# Side-chain changes in a minibinder against an M15 family peptidase

The binder covered a mixed surface on an M15 family peptidase from an Elusimicrobiota bacterium: loops carrying aromatic and aliphatic side chains, bordered by short helices and strands with several charged residues. The 64-residue minibinder met it with its second and third helices and the loop between them.

Target sequence: MVKVLTYEEKVNLFGDPKPKPADKNGYAILDKKFLENIKMFEFPVIGKYMFHVKVFSQLLKVLEQVKEAGLDKEIDVKITRQAGGTFVPRYQRWSPNYPLSSHAFGIAIDMFSVGSDGVIEKTKWSKEFVKIFKQNGFVWGGDFKSFYDPIHFEVNKIL

Starting binder: MSELEKIAKKMLKKSKGDAEDFQIEVVKYLDKNYGKPKDKDTDIKNLRKGRAFEILLDLFFELK

The predicted pose of the binder on its target:
Amino acid sequence: MVKVLTYEEKVNLFGDPKPKPADKNGYAILDKKFLENIKMFEFPVIGKYMFHVKVFSQLLKVLEQVKEAGLDKEIDVKITRQAGGTFVPRYQRWSPNYPLSSHAFGIAIDMFSVGSDGVIEKTKWSKEFVKIFKQNGFVWGGDFKSFYDPIHFEVNKIL
Amino acid sequence: MSELEKIAKKMLKKSKGDAEDFQIEVVKYLDKNYGKPKDKDTDIKNLRKGRAFEILLDLFFELK
């Protein structure tokens, strides 16, 4: 059973982003004190990305373990750097009628696999690849019940 | 100096170093130059906008 953090749990663990709709297009304006929790870090394999200071080390460990296991070959680094991302201040579905995205908390990452050609539904990860994320406090969007999001991983606990 | 770096410097001046006003300037830029999000939540064009946002925000903190 996949357990995604509730909005309240994210606020308690990571701080309150106090979002305001920036427009009708689903961007959010986040509180400037909350933004102090979001920093740019250098990650193995994929390079520089913004992540929440409380959990960036968990993503670092994932990518170190992925590289050590030779599973970094599954990542299409070029497409991931062009269209993948971690921090995006937006609402889900690009609509302020939906909850704030986990990307707006800086606790999620989207990556594309080799062979996907930037098509979300064609991204595939080995079980071993996904297991490394799960062992480091992430859940995988390929396990979501209401929609299939195989590029997406997000933190569900601080280690 | 990259194109995004030049743009970030303009946004920094307009926002007077305020992070919330800077985010407003980024949204205006992305809406104007990348178009508005389409119906698909995870369209690759929407993901590229998010990456541009991230780069501009990092430049804000570096240049501020």

Every effect below came from comparing predicted complexes, so structures and outcomes alike were computed, not measured. Each variant was built on the best design so far, called the baseline, and all replacements were in the binder.

## Variant 1

As a result of T42N + F53Y + E54G + D58M, predicted affinity toward the target was gained. Loop residue N42 stayed against target I120 and added a hydrogen bond to target D149. In helix 3, Y53 kept the ring contacts with target Y27 and P89, while its hydroxyl could now bond to the target's A28 backbone.

G54 gave up hydrogen bonds to target M50 and T86, and M58 lay against target M40, K48 and M50. Removing two acids beside methionines plausibly lowered the cost of shedding water, though no replacement could be credited alone. All four were carried forward.

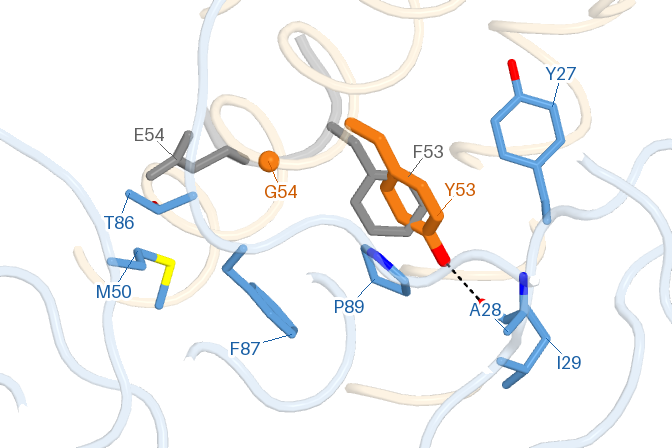
F53Y and E54G near target Y27, A28, M50 and P89, with old side chains gray, new ones orange and target residues blue. In every panel, a dashed line is a polar contact in that particular model; the discussion ignores those that don't recur across predictions.

## Variant 2

Seemingly, the E25L + N46D + L57V variant's predicted affinity was far lower than the baseline's. Position 25 had no lasting contact either way, and D46 still met target W94. The shorter V57, in helix 3, kept target F87 but traded P89 for L35, while binder D18 lost its salt bridge to target K32. These modest changes did not clearly explain the drop.

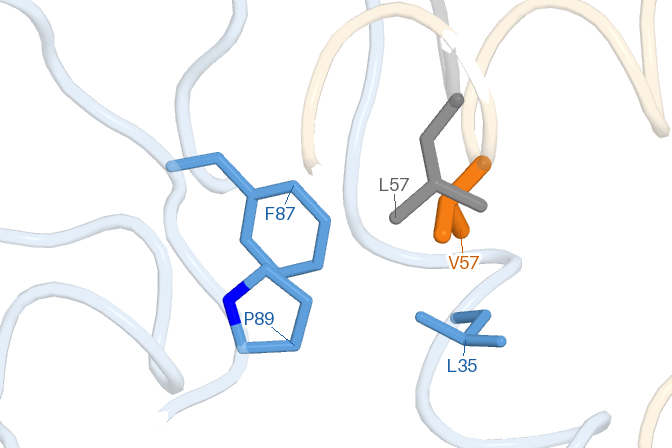
L57V beside target L35, F87 and P89.

## Variant 3

In the model, I24K + D41E + R51K likely disfavored complex formation. K24 still touched target I29, and E41 preserved the loop's salt bridge to target R90 but lost Q92. In helix 3, K51 kept the hydrogen bond to the target's R81 backbone, yet left target Y49 and put its charge near R81's own. Lysine may have been a poor substitute for arginine's broad, flat tip.

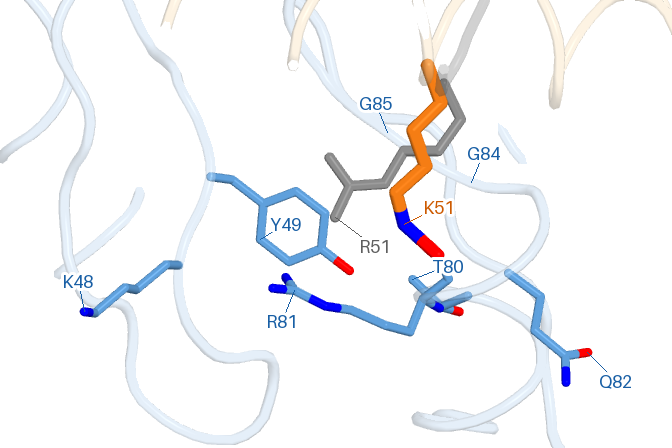
R51K near target Y49 and R81.

## Variant 4

With A19Y + P37Q + R51V + M58Y, the binder was predicted to grip the target far worse. Y19 gained a hydrogen bond to the target's L30 backbone, but Q37 abandoned the loop proline's contacts with target N25, Y27 and W94. V51 had neither the reach nor the donor groups to bond to target R81, and Y58 lost target K48. The losses at two separate patches probably outweighed the new bond.

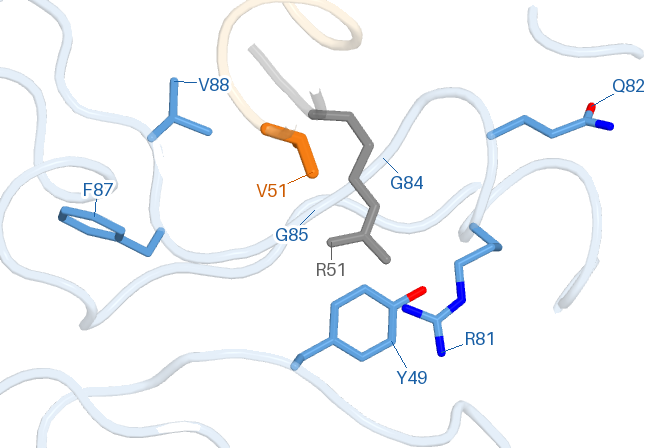
R51V with target Y49, R81, F87 and V88.

## Variant 5

The Q23N + K36R + D41S + N46L variant was set against the baseline, and its predicted binding was far inferior. The model could not place it reliably, so its contacts were unknown. Previously, Q23 in helix 2 had bonded to the target's L30 backbone, D41 had paired with target R90, and K36 and N46 had touched target N25 and W94, respectively. The shorter N23 and uncharged S41 may have removed two polar anchors at once.

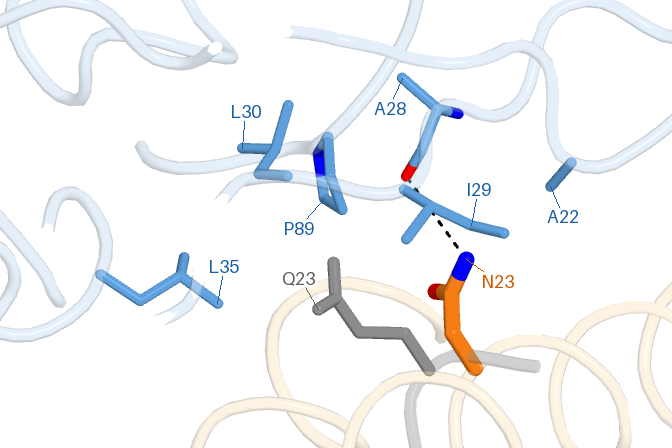
Q23N in the region of target I29 and L30.

## Variant 6

Our model suggested that K40Q + D41S + G50M hindered recognition of the target. Neither Q40 nor S41 held a steady contact, so the salt bridge to target R90 disappeared. M50 reached from helix 3 to target V88, R90 and W94, where glycine had only grazed the surface, but binder Y53 lost its backbone hydrogen bond. The added bulk may have disturbed how the helix sat.

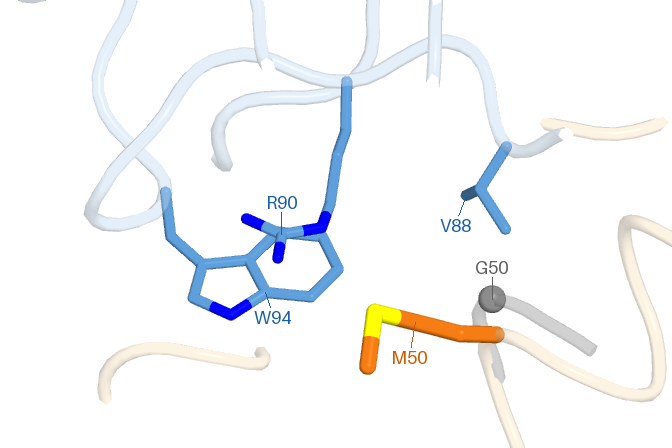
G50M against target V88, R90 and W94.

## Variant 7

As a result of D41R + K49M + R51E + Y53L, predicted affinity was lost, and the binder shifted on the target. R41 could not pair with target R90 as aspartate had. M49 found target Y27 and V88, while E51 swapped the backbone bond to target R81 for a salt bridge. L53 gave up both target Y27 and the bond to A28. Matching one charge apparently did not compensate for the lost anchors.

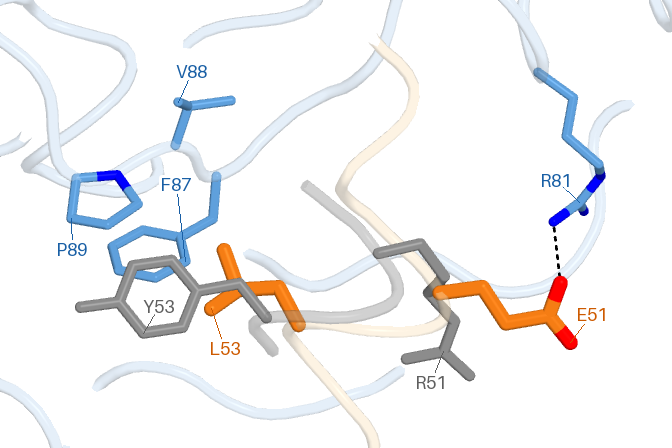
R51E and Y53L near target R81, F87 and P89, with the old binder laid onto the new pose.

## Variant 8

Seemingly, the Q23K + P37K + K38R + L47F variant's computed affinity fell far below the baseline's. No dependable binding arrangement emerged. L47 in helix 3 had nestled among target A83, F112 and I120, where a rigid ring might not fit. However, the side chains at 23 and 37 had also made contacts, so the cause remained open.

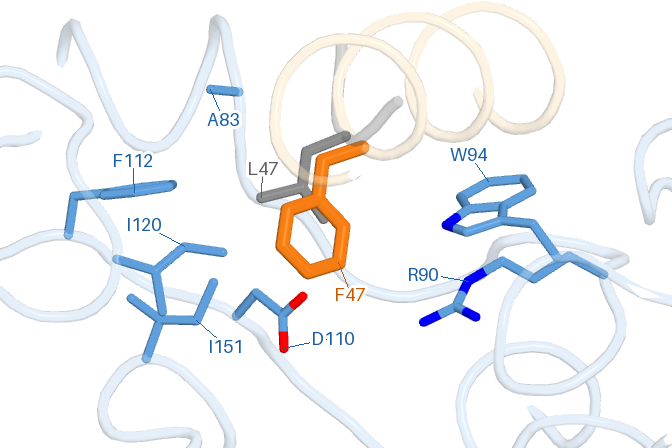
L47F in the region of target A83, F112 and I120.

## Variant 9

D41E + N42S + Y53F likely disfavored complex formation, by a large predicted margin. E41 retained the salt bridge to target R90 but approached the like-charged target D149, to which S42 no longer bonded. F53 kept its ring contacts but had no hydroxyl for the target's A28 backbone. With much of the packing preserved, the result suggested that these polar details mattered collectively.

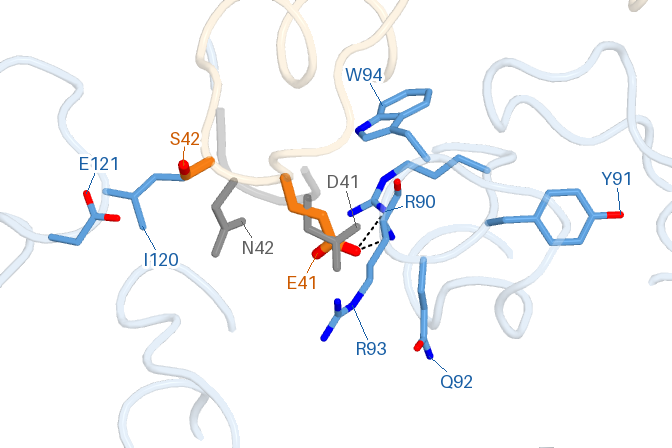
D41E and N42S near target R90, R93 and I120.

## Variant 10

With L30V + N42R + F61L, the binder's modelled grip was far worse. V30 still touched target Y27. R42 formed a salt bridge with target E121 and a bond to the Y148 backbone, but left I120 and D149. Near the end of helix 3, L61 kept target L35 and lost M50. The new polar links may not have repaid the reduced nonpolar coverage.

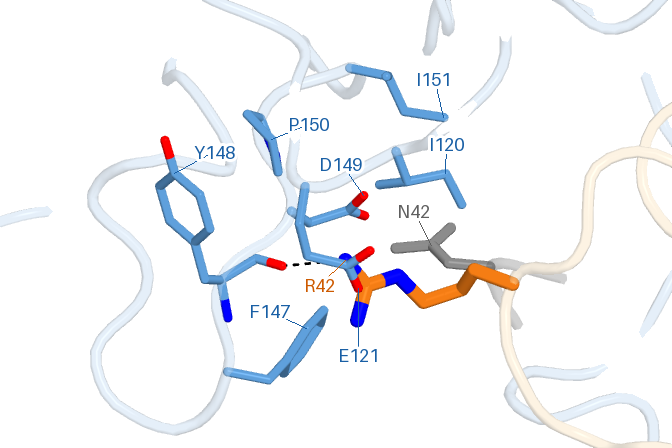
N42R near target I120, E121, Y148 and D149.

## Variant 11

The L57V + F60Y + K64V variant was set against the baseline, and its predicted binding was superior. V57 moved from target F87 and P89 to L35, Y60 only brushed target K32, and V64 made no lasting contact. Binder M58 gained target I38, and binder A19 met target K32, so the helices may have settled more favorably.

L57V and the loss of binder D18's salt bridge had both appeared in variant 2, so neither was prohibitive in itself. All three replacements entered the baseline.

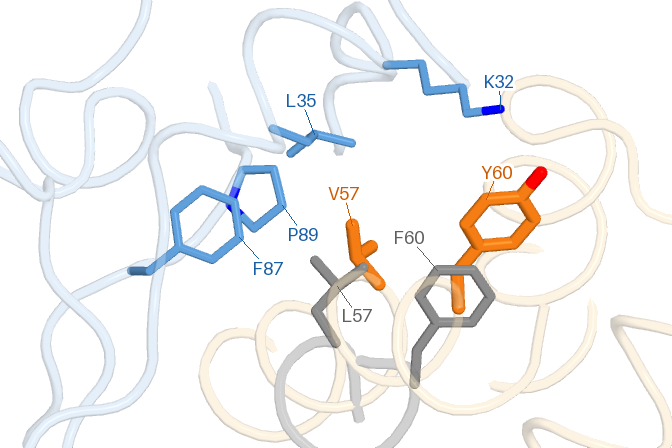
L57V and F60Y near target K32, L35, F87 and P89.

## Variant 12

Our model suggested that D31K + R48T + F61E greatly hindered recognition. In helix 2, K31 turned a repulsion from target D23 into a salt bridge, and T48 still met target A83. But F61 had rested on target K32 and L35, whereas E61 hardly reached K32 and the acidic E36. Binder L47 also lost target F112. Weaker hydrophobic packing probably outweighed the improved charge pairing.

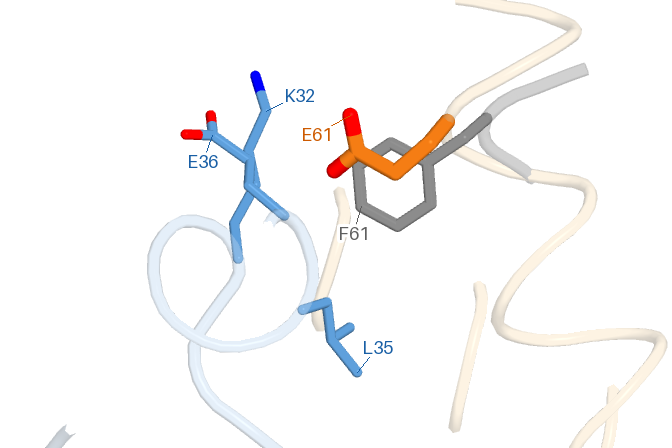
F61E beside target K32, L35 and E36.

## Variant 13

As a result of Q23T + K36L + Y53L, much predicted affinity was lost. T23 and L53 preserved nonpolar contacts with target I29 and with Y27 and P89, respectively, but their bonds to the target's L30 and A28 backbone were gone. L36 largely withdrew from target N25. Covering this target loop without satisfying its backbone seemed insufficient.

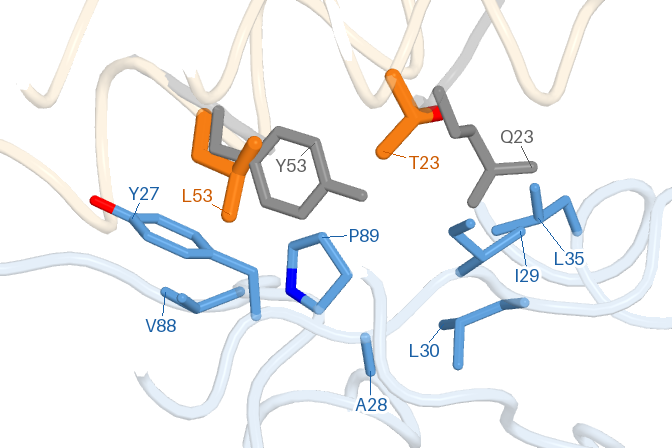
Y53L and Q23T near target Y27, A28, I29 and L30.

## Variant 14

Seemingly, the D39G + N46D + K49R variant's predicted affinity was higher than the baseline's. In helix 3, K49 had scarcely reached target Y27, while R49 hydrogen-bonded to it and lay against target W94. Arginine's flat, charged tip suits aromatic neighbors, making it a plausible contributor, though it was not tested alone.

D46 stayed on target W94, loop residue G39 made only glancing contacts, and binder D31 gained a bond to target N25. All three replacements were kept.

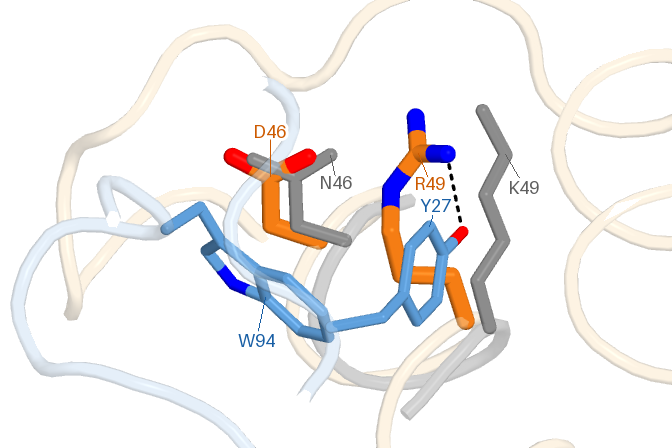
K49R and N46D with target Y27 and W94.

## Variant 15

In the model, E20R + G50A + F61N likely disfavored complex formation strongly. E20 in helix 2 had formed a salt bridge with target K20, and R20 set two positive charges together instead. A50 pressed against target V88 and W94. N61 bonded to the target's L35 backbone but surrendered the ring's packing across K32, L35 and E36. Repulsion and lost coverage could both have contributed.

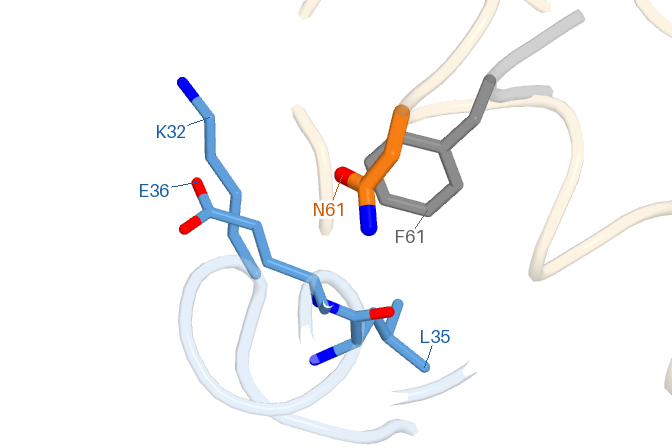
F61N beside target K32, L35 and E36.

## Variant 16

With E20Y + Q23R + D43P, the binder was expected to grip far worse. Y20 and R23 both still touched target I29, but the salt bridge to target K20 and the bond to the L30 backbone vanished. Loop residue P43 gained contact with target I120, apparently too little to offset the loosening of helix 2.

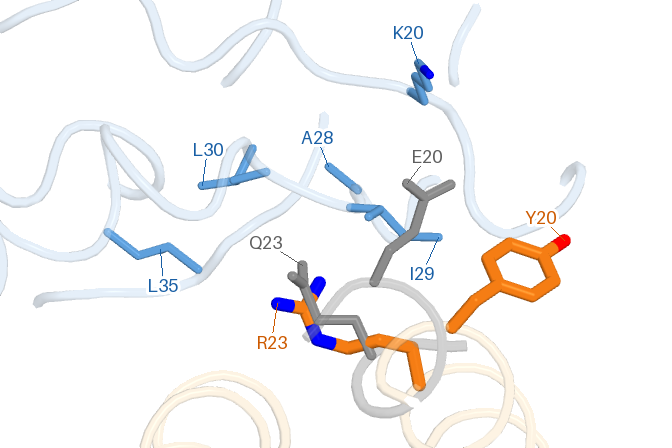
Q23R and E20Y near target K20, I29 and L30.

## Variant 17

The D31T + N42D + D46E + G50A variant was set against the baseline, and its computed binding was far inferior. T31 escaped the repulsion from target D23 but lost the bond to N25. N42 had by now been bonding to target E121, and D42 left both that acid and I120, plausibly through repulsion. E46 bonded to target W94 and A50 leaned on it, while binder R49 lost that ring, perhaps through crowding.

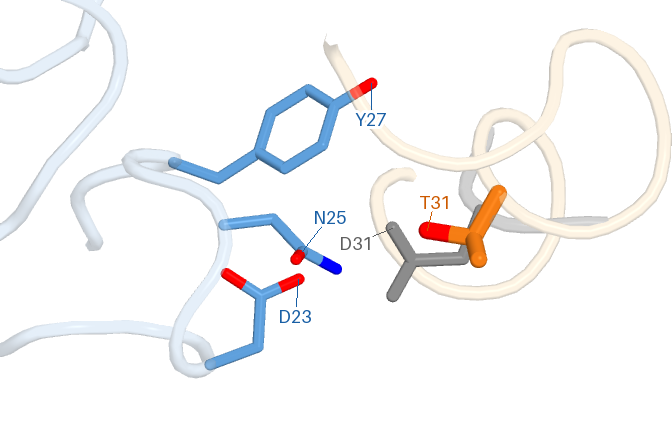
D31T near target D23, N25 and Y27.

## Variant 18

Our model suggested that I24M + D46P + M58Y greatly hindered recognition. M24 gained packing with target A22 and I29, but P46 mostly left target W94 and may have distorted helix 3. Binder N42 also lost its contacts. Y58 kept target M50 but exchanged I38 and F87 for K39 and M40, suggesting that flexible methionine fitted better.

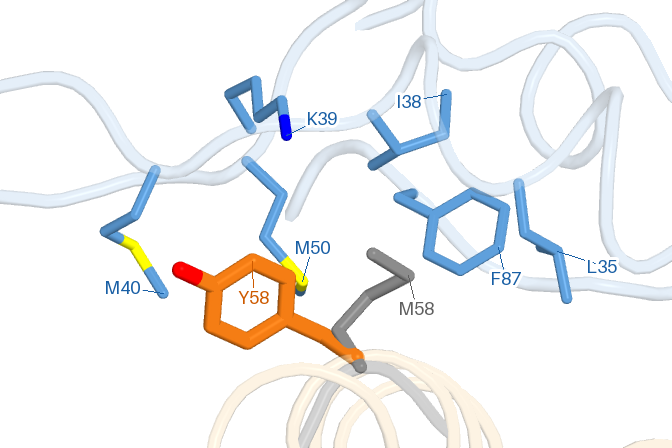
M58Y among target I38, K39, M40, M50 and F87.

## The overall best design

Variant 14, which included the replacements from variants 1 and 11, was the best design. Its interface was confidently modelled, and its predicted binding far exceeded the starting binder's.

Final binder: MSELEKIAKKMLKKSKGDAEDFQIEVVKYLDKNYGKPKGKDNDIKDLRRGRAYGILVMLYFELV

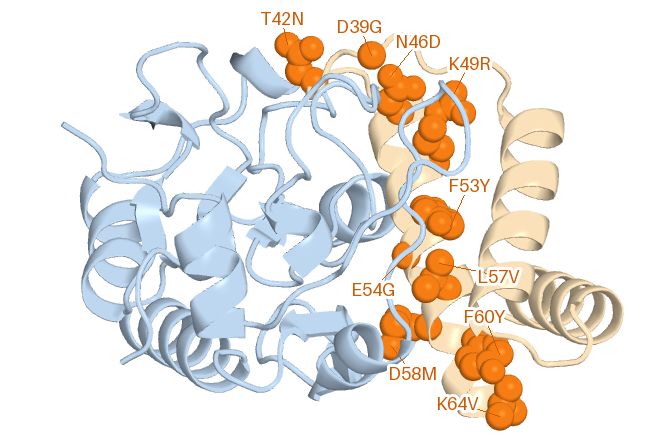
The whole final complex, with the target pale blue, the binder pale orange and side chains that differ from the start as orange spheres.

## What this target wants from a binder

Because replacements came in groups, each preference remained an inference. The predictions favored a nonpolar face on binder helix 3: I44 and L47 at target F112, and V57, flexible M58 and aromatic F61 across target L35, I38, M50 and F87.

They also favored hydrogen bonds to exposed target backbone, from binder Q23 to L30, Y53 to A28 and R51 to R81. Around these, binder E20 complemented target K20, neutral N42 suited target I120 and E121, and R49 bridged target Y27 and W94, with P37 also resting on W94. Binder D41 was worth keeping, since every variant replacing it fared worse, although its salt bridge was absent from the final interface.

The predictions argued against enlarging binder G50, putting charge at 42, placing tyrosine at 58 or removing the ring at 61. Above all, they discouraged accepting a new salt bridge or extra bulk at the expense of established packing and backbone hydrogen bonds.